The nanobody covered a surface of the thioesterase domain-containing protein that ran along a β-strand near the amino terminus and extended onto neighbouring helices and loops. This surface mixed aliphatic and aromatic side chains with small polar groups and a few charges. None of the binders was made or tested; all structures and effects on binding were computed.

The target sequence was: MSVPGNLVSTITAPLRWGDMDAYGHANNTVYFRFFEEARIVWLADINIGMDGPTGPIIIKTSATFLKELKHPANLVITTFADKAGNTSLDTYHEIKDADSGQLYAEGYAKLVWFDHNTRSSCPLPDALRALATHA

The starting nanobody sequence was: QGQLVESGGGLVQPGGSLRLSCADAGSGFELYRLGWYRQAPGKERELVARIGVSGYTTYADFVKGRFTISRDNAKSTLYLQMNSLKPEDTAMYYCAKSLTVGLFGTKTYWGQGTRVTVSA

Predicted structure:
């Protein structure tokens, strides 16, 4: 089972004991925090900071929870980019166990590039648009 | 871990060309950000070029236009095509692969290096 798009980023992160709910499994909101961190690291790697006059906003996000996460675990979070348009981009994520390769979850977010001054959508940065031109 | 092996260095005259290769015997090459760095004697190691998981490239100001970084994920190999070489490009060249570790920064694995000497 795989998500669509081209692989654009990989990060690792530990699952922390404090991420567990009362039943000893990661709370569903924790998965979205991993997806967010992965996106932020990716954008920083291509010189897109969150403090500029334009930036991404998420207009839709979802996750599919395939296997429960339990502490302790080391995670690999991969990010994929797909369907870059003029102002928008689909992103997908996988969370896997760093040791066993077990797939825990898939994630999705639709990003729209937004101009904070005009308060409207704007064209994707060139670096992101280039990702829609796959080989 | 010492699974990266550079090759292709050597002695070349100014204006000449070299192609460096870096083979990764480890697994998961496609998941890593890759880069070429260089270090001249008595100087700090400096970034030459970087290529991300997506293929996005970044070049140091001093090498733009002369060098081209590329990756072949099927062969687990990183390349640096170096053209119009100058004496100041003389250095030990290292390949690196790196992976961001969430809240703990970046883990980088280095090769042993290949020497490039540019002299008349």
């Amino acid at each position: 089972m795989s998500v669509p798009g081209n692989l654009v980023s990989t990060i690792t992160a530990p699952l922390r004991w404090g991420d567990m709910d009362a039943y000893g499994h990661a709370n569903n909101t924790v998965y979205f925090r991993f997806f967010e961190e992965a996106r932020i690291v990716w954008l920083a790697d291509i010189n897109i900071g969150m403090d500029g006059p334009t930036g991404p906003i998420i207009i839709k996000t979802s996750a599919t929870f395939l296997k429960e996460l339990k502490h302790p675990a080391n995670l690999v979070i991969t990010t994929f980019a797909d369907k870059a348009g003029n102002t928008s981009l689909d992103t997908y994520h996988e969370i896997k166990d760093a040791d066993s390769g077990q797939l825990y979850a898939e994630g999705y977010a639709k990003l729209v590039w937004f101009d904070h001054n005009t308060r409207s959508s704007c064209p994707l940065p060139d670096a992101l648009r280039a990702l829609a031109t796959h080989a | 871990q010492g699974q990266l092996v550079e090759s292709g260095g050597g002695l070349v005259q100014p204006g000449g060309s070299l192609r460096l290769s870096c083979a990764d015997a480890g697994s998961g090459f496609e998941l890593y950000r890759l880069g070429w760095y260089r270090q001249a004697p008595g100087k700090e190691r400096e970034l030459v070029a970087r290529i991300g998981v997506s293929g996005y490239t970044t070049y140091a100001d001093f090498v733009k236009g002369r060098f081209t970084i590329s990756r072949d994920n099927a062969k687990s190999t990183l390349y640096l095509q170096m053209n119009s070489l100058k004496p100041e490009d003389t250095a030990m060249y290292y390949c690196a692969k790196s992976l961001t570790v969430g809240l703990f920064g970046t883990k980088t694995y280095w090769g042993q290096g290949t020497r490039v000497t540019v002299s008349a």

Each step made one replacement in the parent, meaning the best design up to that point, and ranked the variant against it.

The series began with V53L in CDR2, the second of the binder's complementarity-determining loops. The starting design could not be placed reliably on the target, so V53 had no assignable contacts. For binding to the target, V53L was predicted to be detrimental. The variant could not be placed either, leaving the cost of the longer side chain unexplained, and valine was kept.

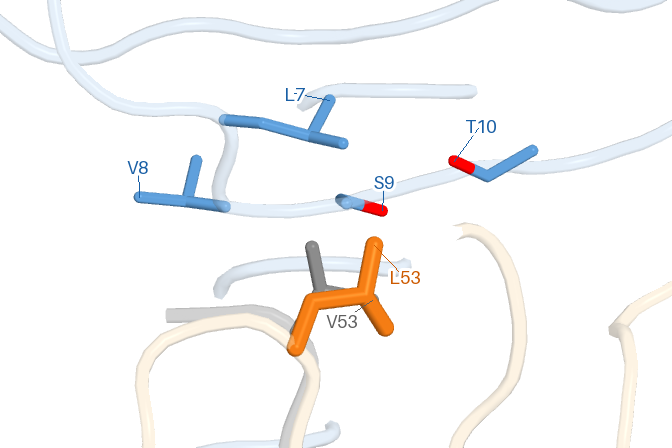
The binder's V53L replacement is shown near target L7, V8, S9 and T10, with the old side chain in gray, the new one in orange and the target's residues in blue. The close-ups each come from a single predicted structure, whose polar contacts are dashed; the discussion ignores those that don't recur across predictions.

The next step introduced G102P in CDR3, where the glycine's partners were likewise unknown. The predicted verdict on G102P was that binding worsened. No dependable arrangement of the complex emerged. Proline restricts the backbone and lacks an amide hydrogen, and either property might have hindered this loop, but the step offered no contacts by which to judge.

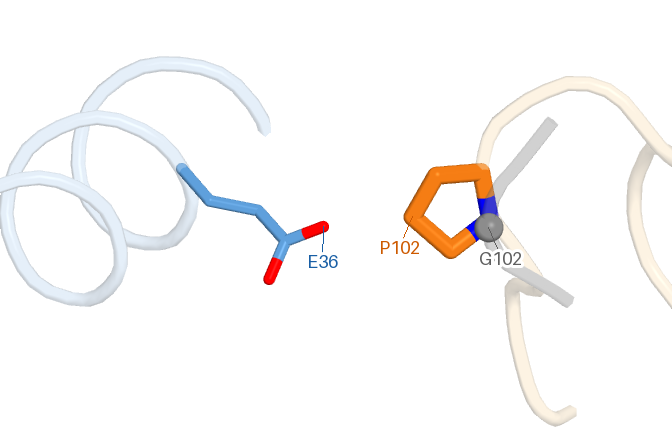
G102P is shown near target E36, with the old binder laid onto the new pose.

R33N exchanged a long, positively charged CDR1 residue, also without defined contacts, for a short neutral amide. In simulations of the complex, the R33N variant was predicted to bind less favorably than the parent. Its position on the target remained uncertain, so no structural cause could be assigned, and the starting design stayed the parent.

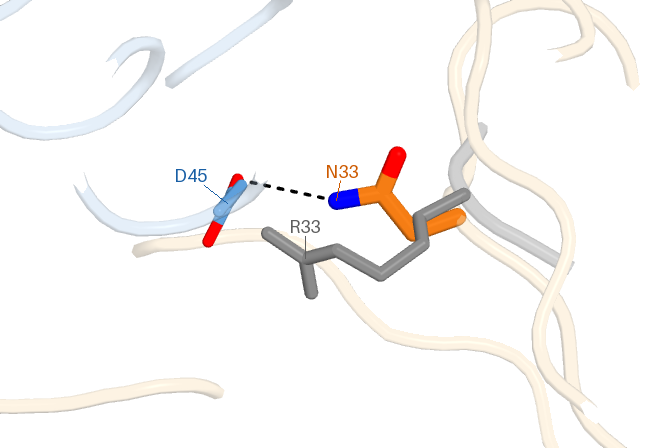
The binder's R33N replacement is shown beside target D45.

L103Y put an aromatic ring in place of a CDR3 leucine whose contacts were unresolved. Carrying L103Y, the binder formed an interaction with the target that was predicted to be stronger than the parent's. The complex now had a well-defined geometry, in which Y103 lay against target R16. A tyrosine ring offers a broad, electron-rich face to an arginine side chain, which may explain why it suited this spot better than leucine. The variant became the parent.

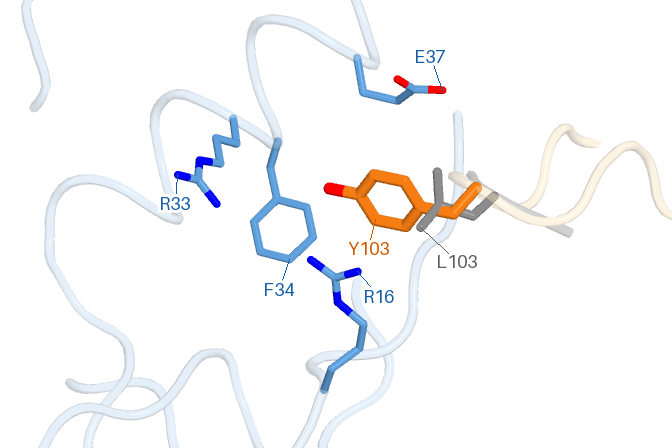
L103Y is shown among the target's R16, R33, F34 and E37.

L31R altered a CDR1 leucine that rested against target T10 and hydrogen-bonded to it through the backbone. The replacement was computed to be detrimental to binding. The variant no longer settled into a clear position on the target. A long, charged side chain may have been difficult to accommodate beside the strand, although no new contacts were available to confirm this. Leucine was retained.

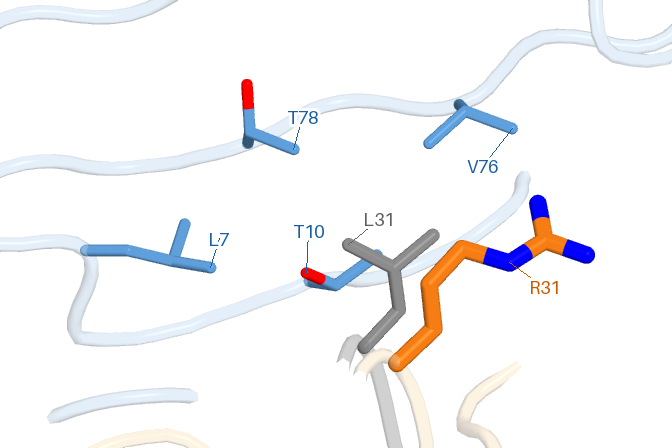
L31R is shown with target L7, T10, V76 and T78.

V53M changed the CDR2 valine, which in the current parent nestled against target L7, V8 and S9. The computed verdict was that binding worsened greatly. With methionine, no trustworthy placement was found, and the variant was set aside. Since leucine had also fared worse than valine, a reasonable inference was that this stretch of strand suited a compact, β-branched side chain and left little room for a longer one, even if hydrophobic.

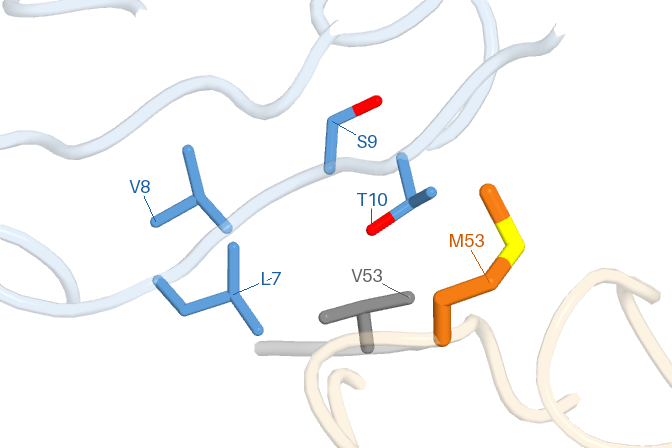
V53M is shown alongside target L7, V8, S9 and T10.

L99I replaced a CDR3 leucine that touched target T10 and T12 with its isomer. In the modelled complex, the L99I variant bound more favorably than the parent. I99 met the same threonines, while elsewhere the binder's R33 gained packing against target D45. Moving the branch closer to the backbone may have adjusted how the loop, and with it the nanobody, sat on the strand. L99I was carried forward together with L103Y.

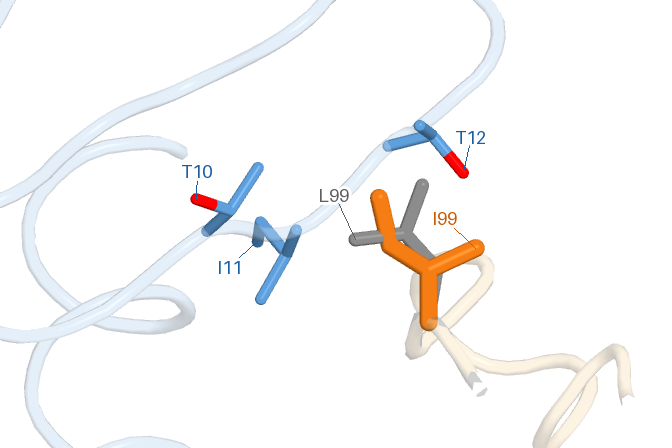
L99I is shown with target T10, I11 and T12.

Y56E replaced a CDR2 tyrosine that leaned on target I46 and formed a hydrogen bond with target N47. With Y56E, the binder's predicted interaction was far weaker than that of the parent. The variant had no reliable binding geometry and was dropped. Glutamate is costly to strip of water and offers little nonpolar surface, so it was probably a poor neighbour for the target's isoleucine.

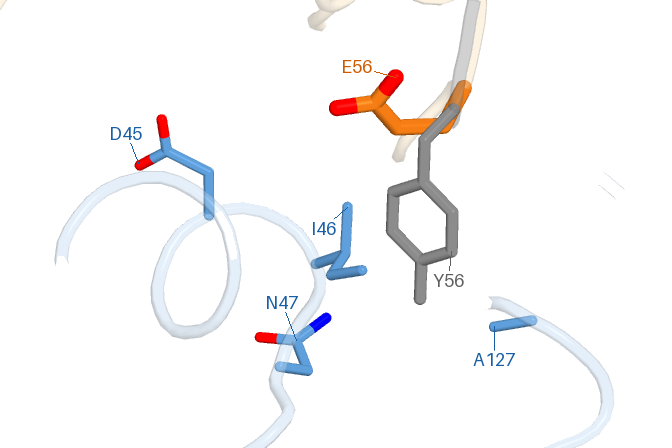
Y56E is shown near target D45, I46, N47 and A127.

I99V shortened by one carbon the binder's isoleucine that lay across target T10 and T12. For binding to the target, I99V was predicted to be about neutral. Valine kept those contacts and also touched target I11, with no evident benefit. Because isoleucine and valine performed alike and leucine less well, β-branching, which favors an extended backbone, seemed to matter more than size. The parent kept I99.

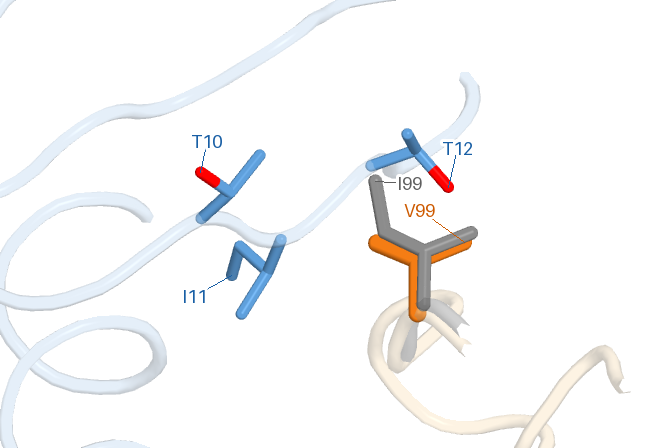
I99V is shown against target T10, I11 and T12.

R33A truncated the binder's arginine that both pressed against target D45 and formed a salt bridge with it. The verdict from the prediction was that binding worsened greatly. Alanine made no lasting contact with the target. The binder's R50 took up a salt bridge with D45, but the backbone hydrogen bond from binder L31 to target T10 was lost. The substitute charge pair evidently did not compensate, which suggested that a contact with D45 from position 33 itself helped to seat CDR1. Arginine stayed.

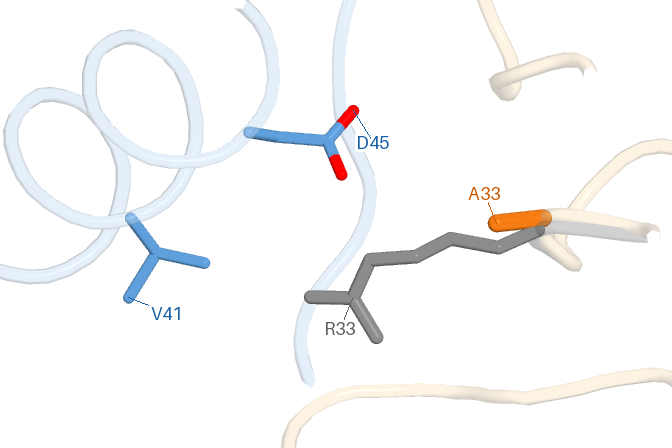
The binder's R33A replacement is shown with target V41 and D45.

G102L added a side chain to the CDR3 glycine, whose contact was a main-chain hydrogen bond with the backbone of target T12. In simulations, the G102L variant was predicted to bind far more favorably than the parent. L102 preserved that bond and also reached target A13 on the strand and F34 and E37 on the adjacent helix. Leucine probably buried nonpolar surface that glycine had left uncovered, while keeping the amide hydrogen and backbone freedom that proline lacked. This variant became the parent.

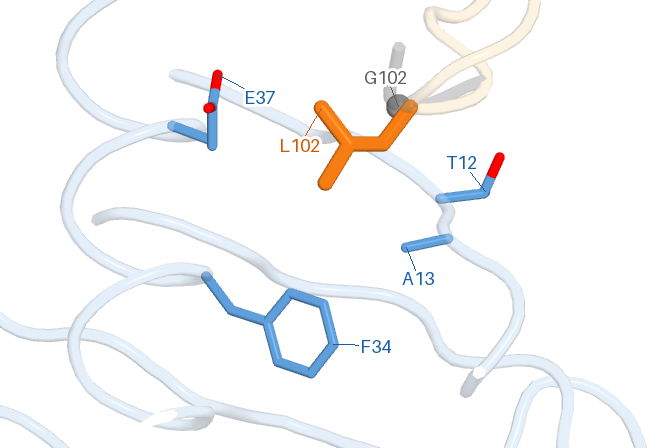
G102L is shown among target T12, A13, F34 and E37.

Y56R changed the CDR2 tyrosine, which now touched target A127 as well as I46 and still hydrogen-bonded to N47. Carrying Y56R, the binder formed a computed interaction weaker than the parent's. Arginine retained only the I46 contact, and the binder's S54 came away from target L131. As side chains of both charges had done worse than tyrosine, this largely hydrophobic patch appeared to disfavor charge of either sign. The replacement was not kept.

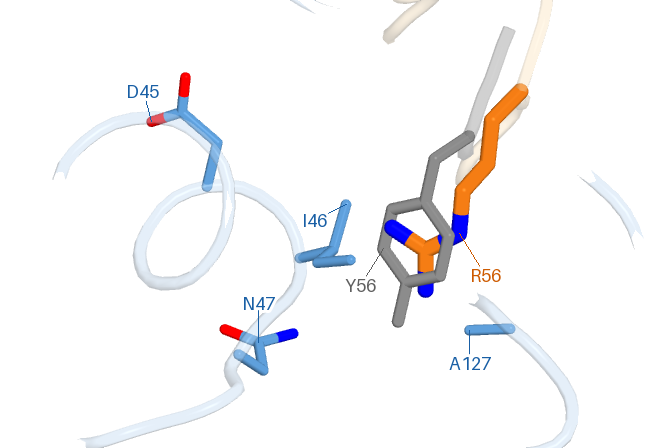
Y56R is shown beside target D45, I46, N47 and A127.

L31N placed a small polar residue where the binder's leucine lay against target T10 and made a backbone hydrogen bond to it. The modelled effect of L31N on binding was roughly neutral. Asparagine also touched T10 and hydrogen-bonded to it. The position therefore seemed to accept a side chain of about leucine's size whether polar or not, in contrast to the longer, charged arginine. The parent was unchanged.

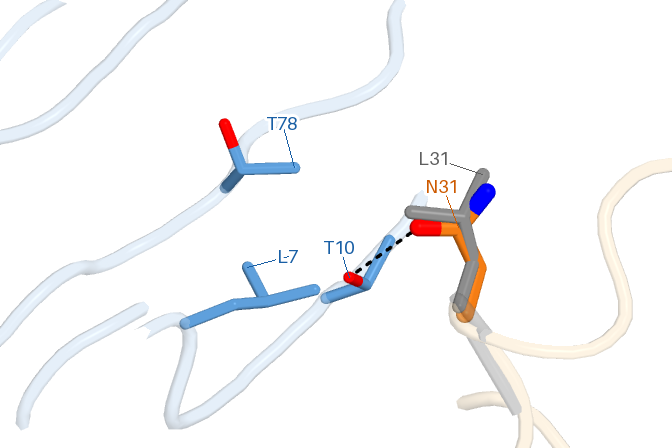
L31N is shown near target L7, T10 and T78.

R33N was then made in the current parent, where the binder's arginine held its packing and salt bridge with target D45. The predicted verdict was that binding held about steady. N33 formed a hydrogen bond to D45, so a neutral polar partner could apparently stand in for the charged one where alanine could not. The same replacement had been unfavorable in the starting design, which suggested that this tolerance depended on the rest of the interface. R33 was retained.

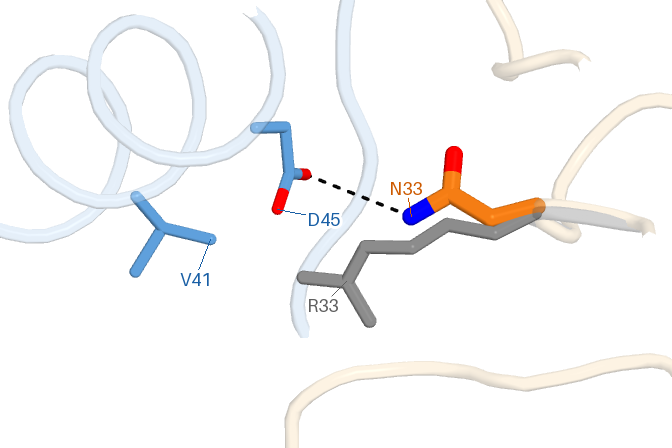
The binder's R33N replacement is shown next to target V41 and D45.

Y56M substituted a flexible thioether side chain for the tyrosine that contacted target I46 and A127 and hydrogen-bonded to N47. In the modelled complex, the Y56M variant bound about as favorably as the parent. Methionine touched only I46, just as arginine had, so the loss of the A127 and N47 contacts could not alone explain arginine's result. An uncharged, largely nonpolar cover for I46 was more likely what mattered. Tyrosine remained in place.

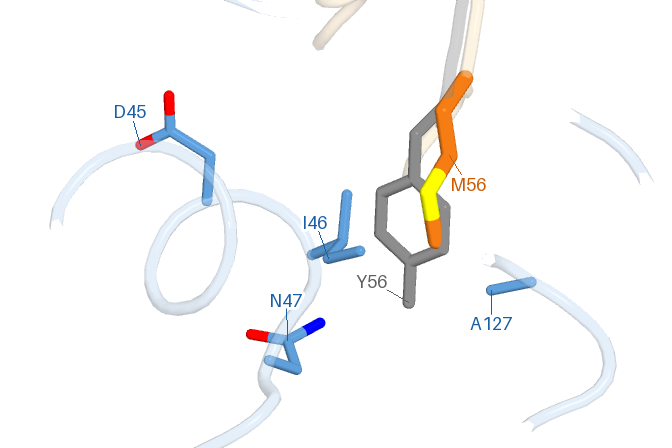
Y56M is shown with target D45, I46, N47 and A127.

The best design of the series carried L99I, G102L and L103Y. It was predicted to bind far better than the starting design, through a well-defined interface.

Its sequence was: QGQLVESGGGLVQPGGSLRLSCADAGSGFELYRLGWYRQAPGKERELVARIGVSGYTTYADFVKGRFTISRDNAKSTLYLQMNSLKPEDTAMYYCAKSITVLYFGTKTYWGQGTRVTVSA

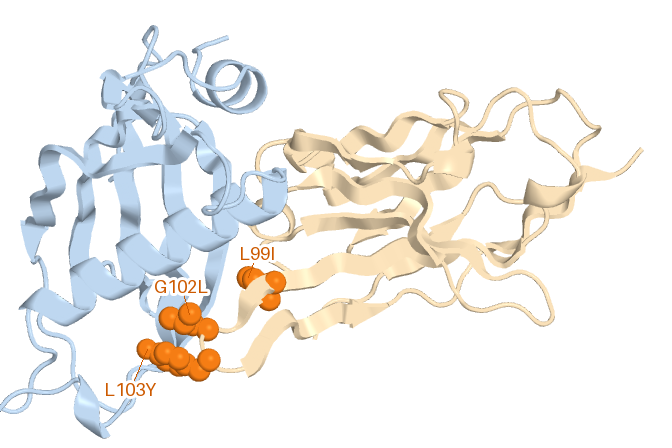
The whole final complex is shown with the target in pale blue, the binder in pale orange and the side chains that differ from the start as orange spheres.

Taken together, the predictions favored a binder whose CDR3 ran along the target's strand, with T100 and L102 pairing through their backbones with target T12. On that loop they favored a β-branched residue at 99 over target T10 and T12, a hydrophobic side chain such as leucine at 102 reaching target A13, F34 and E37, and tyrosine at 103 against target P14 and R16. Binder F104 on target P14 and binder S54 on target V8 and L131 also belonged to the interface, although, like T100, they were never varied.

In the other loops, the predictions favored a compact valine at 53 against target L7 to S9, an uncharged tyrosine or methionine at 56 over target I46, and a medium-sized residue at 31 beside target T10. Position 33 called for a partner for target D45, with arginine the safer choice and asparagine comparable only in the improved interface. The replacements predicted to weaken binding, and so best avoided, were longer side chains at 53, either charge at 56, arginine at 31, alanine at 33 and proline at 102.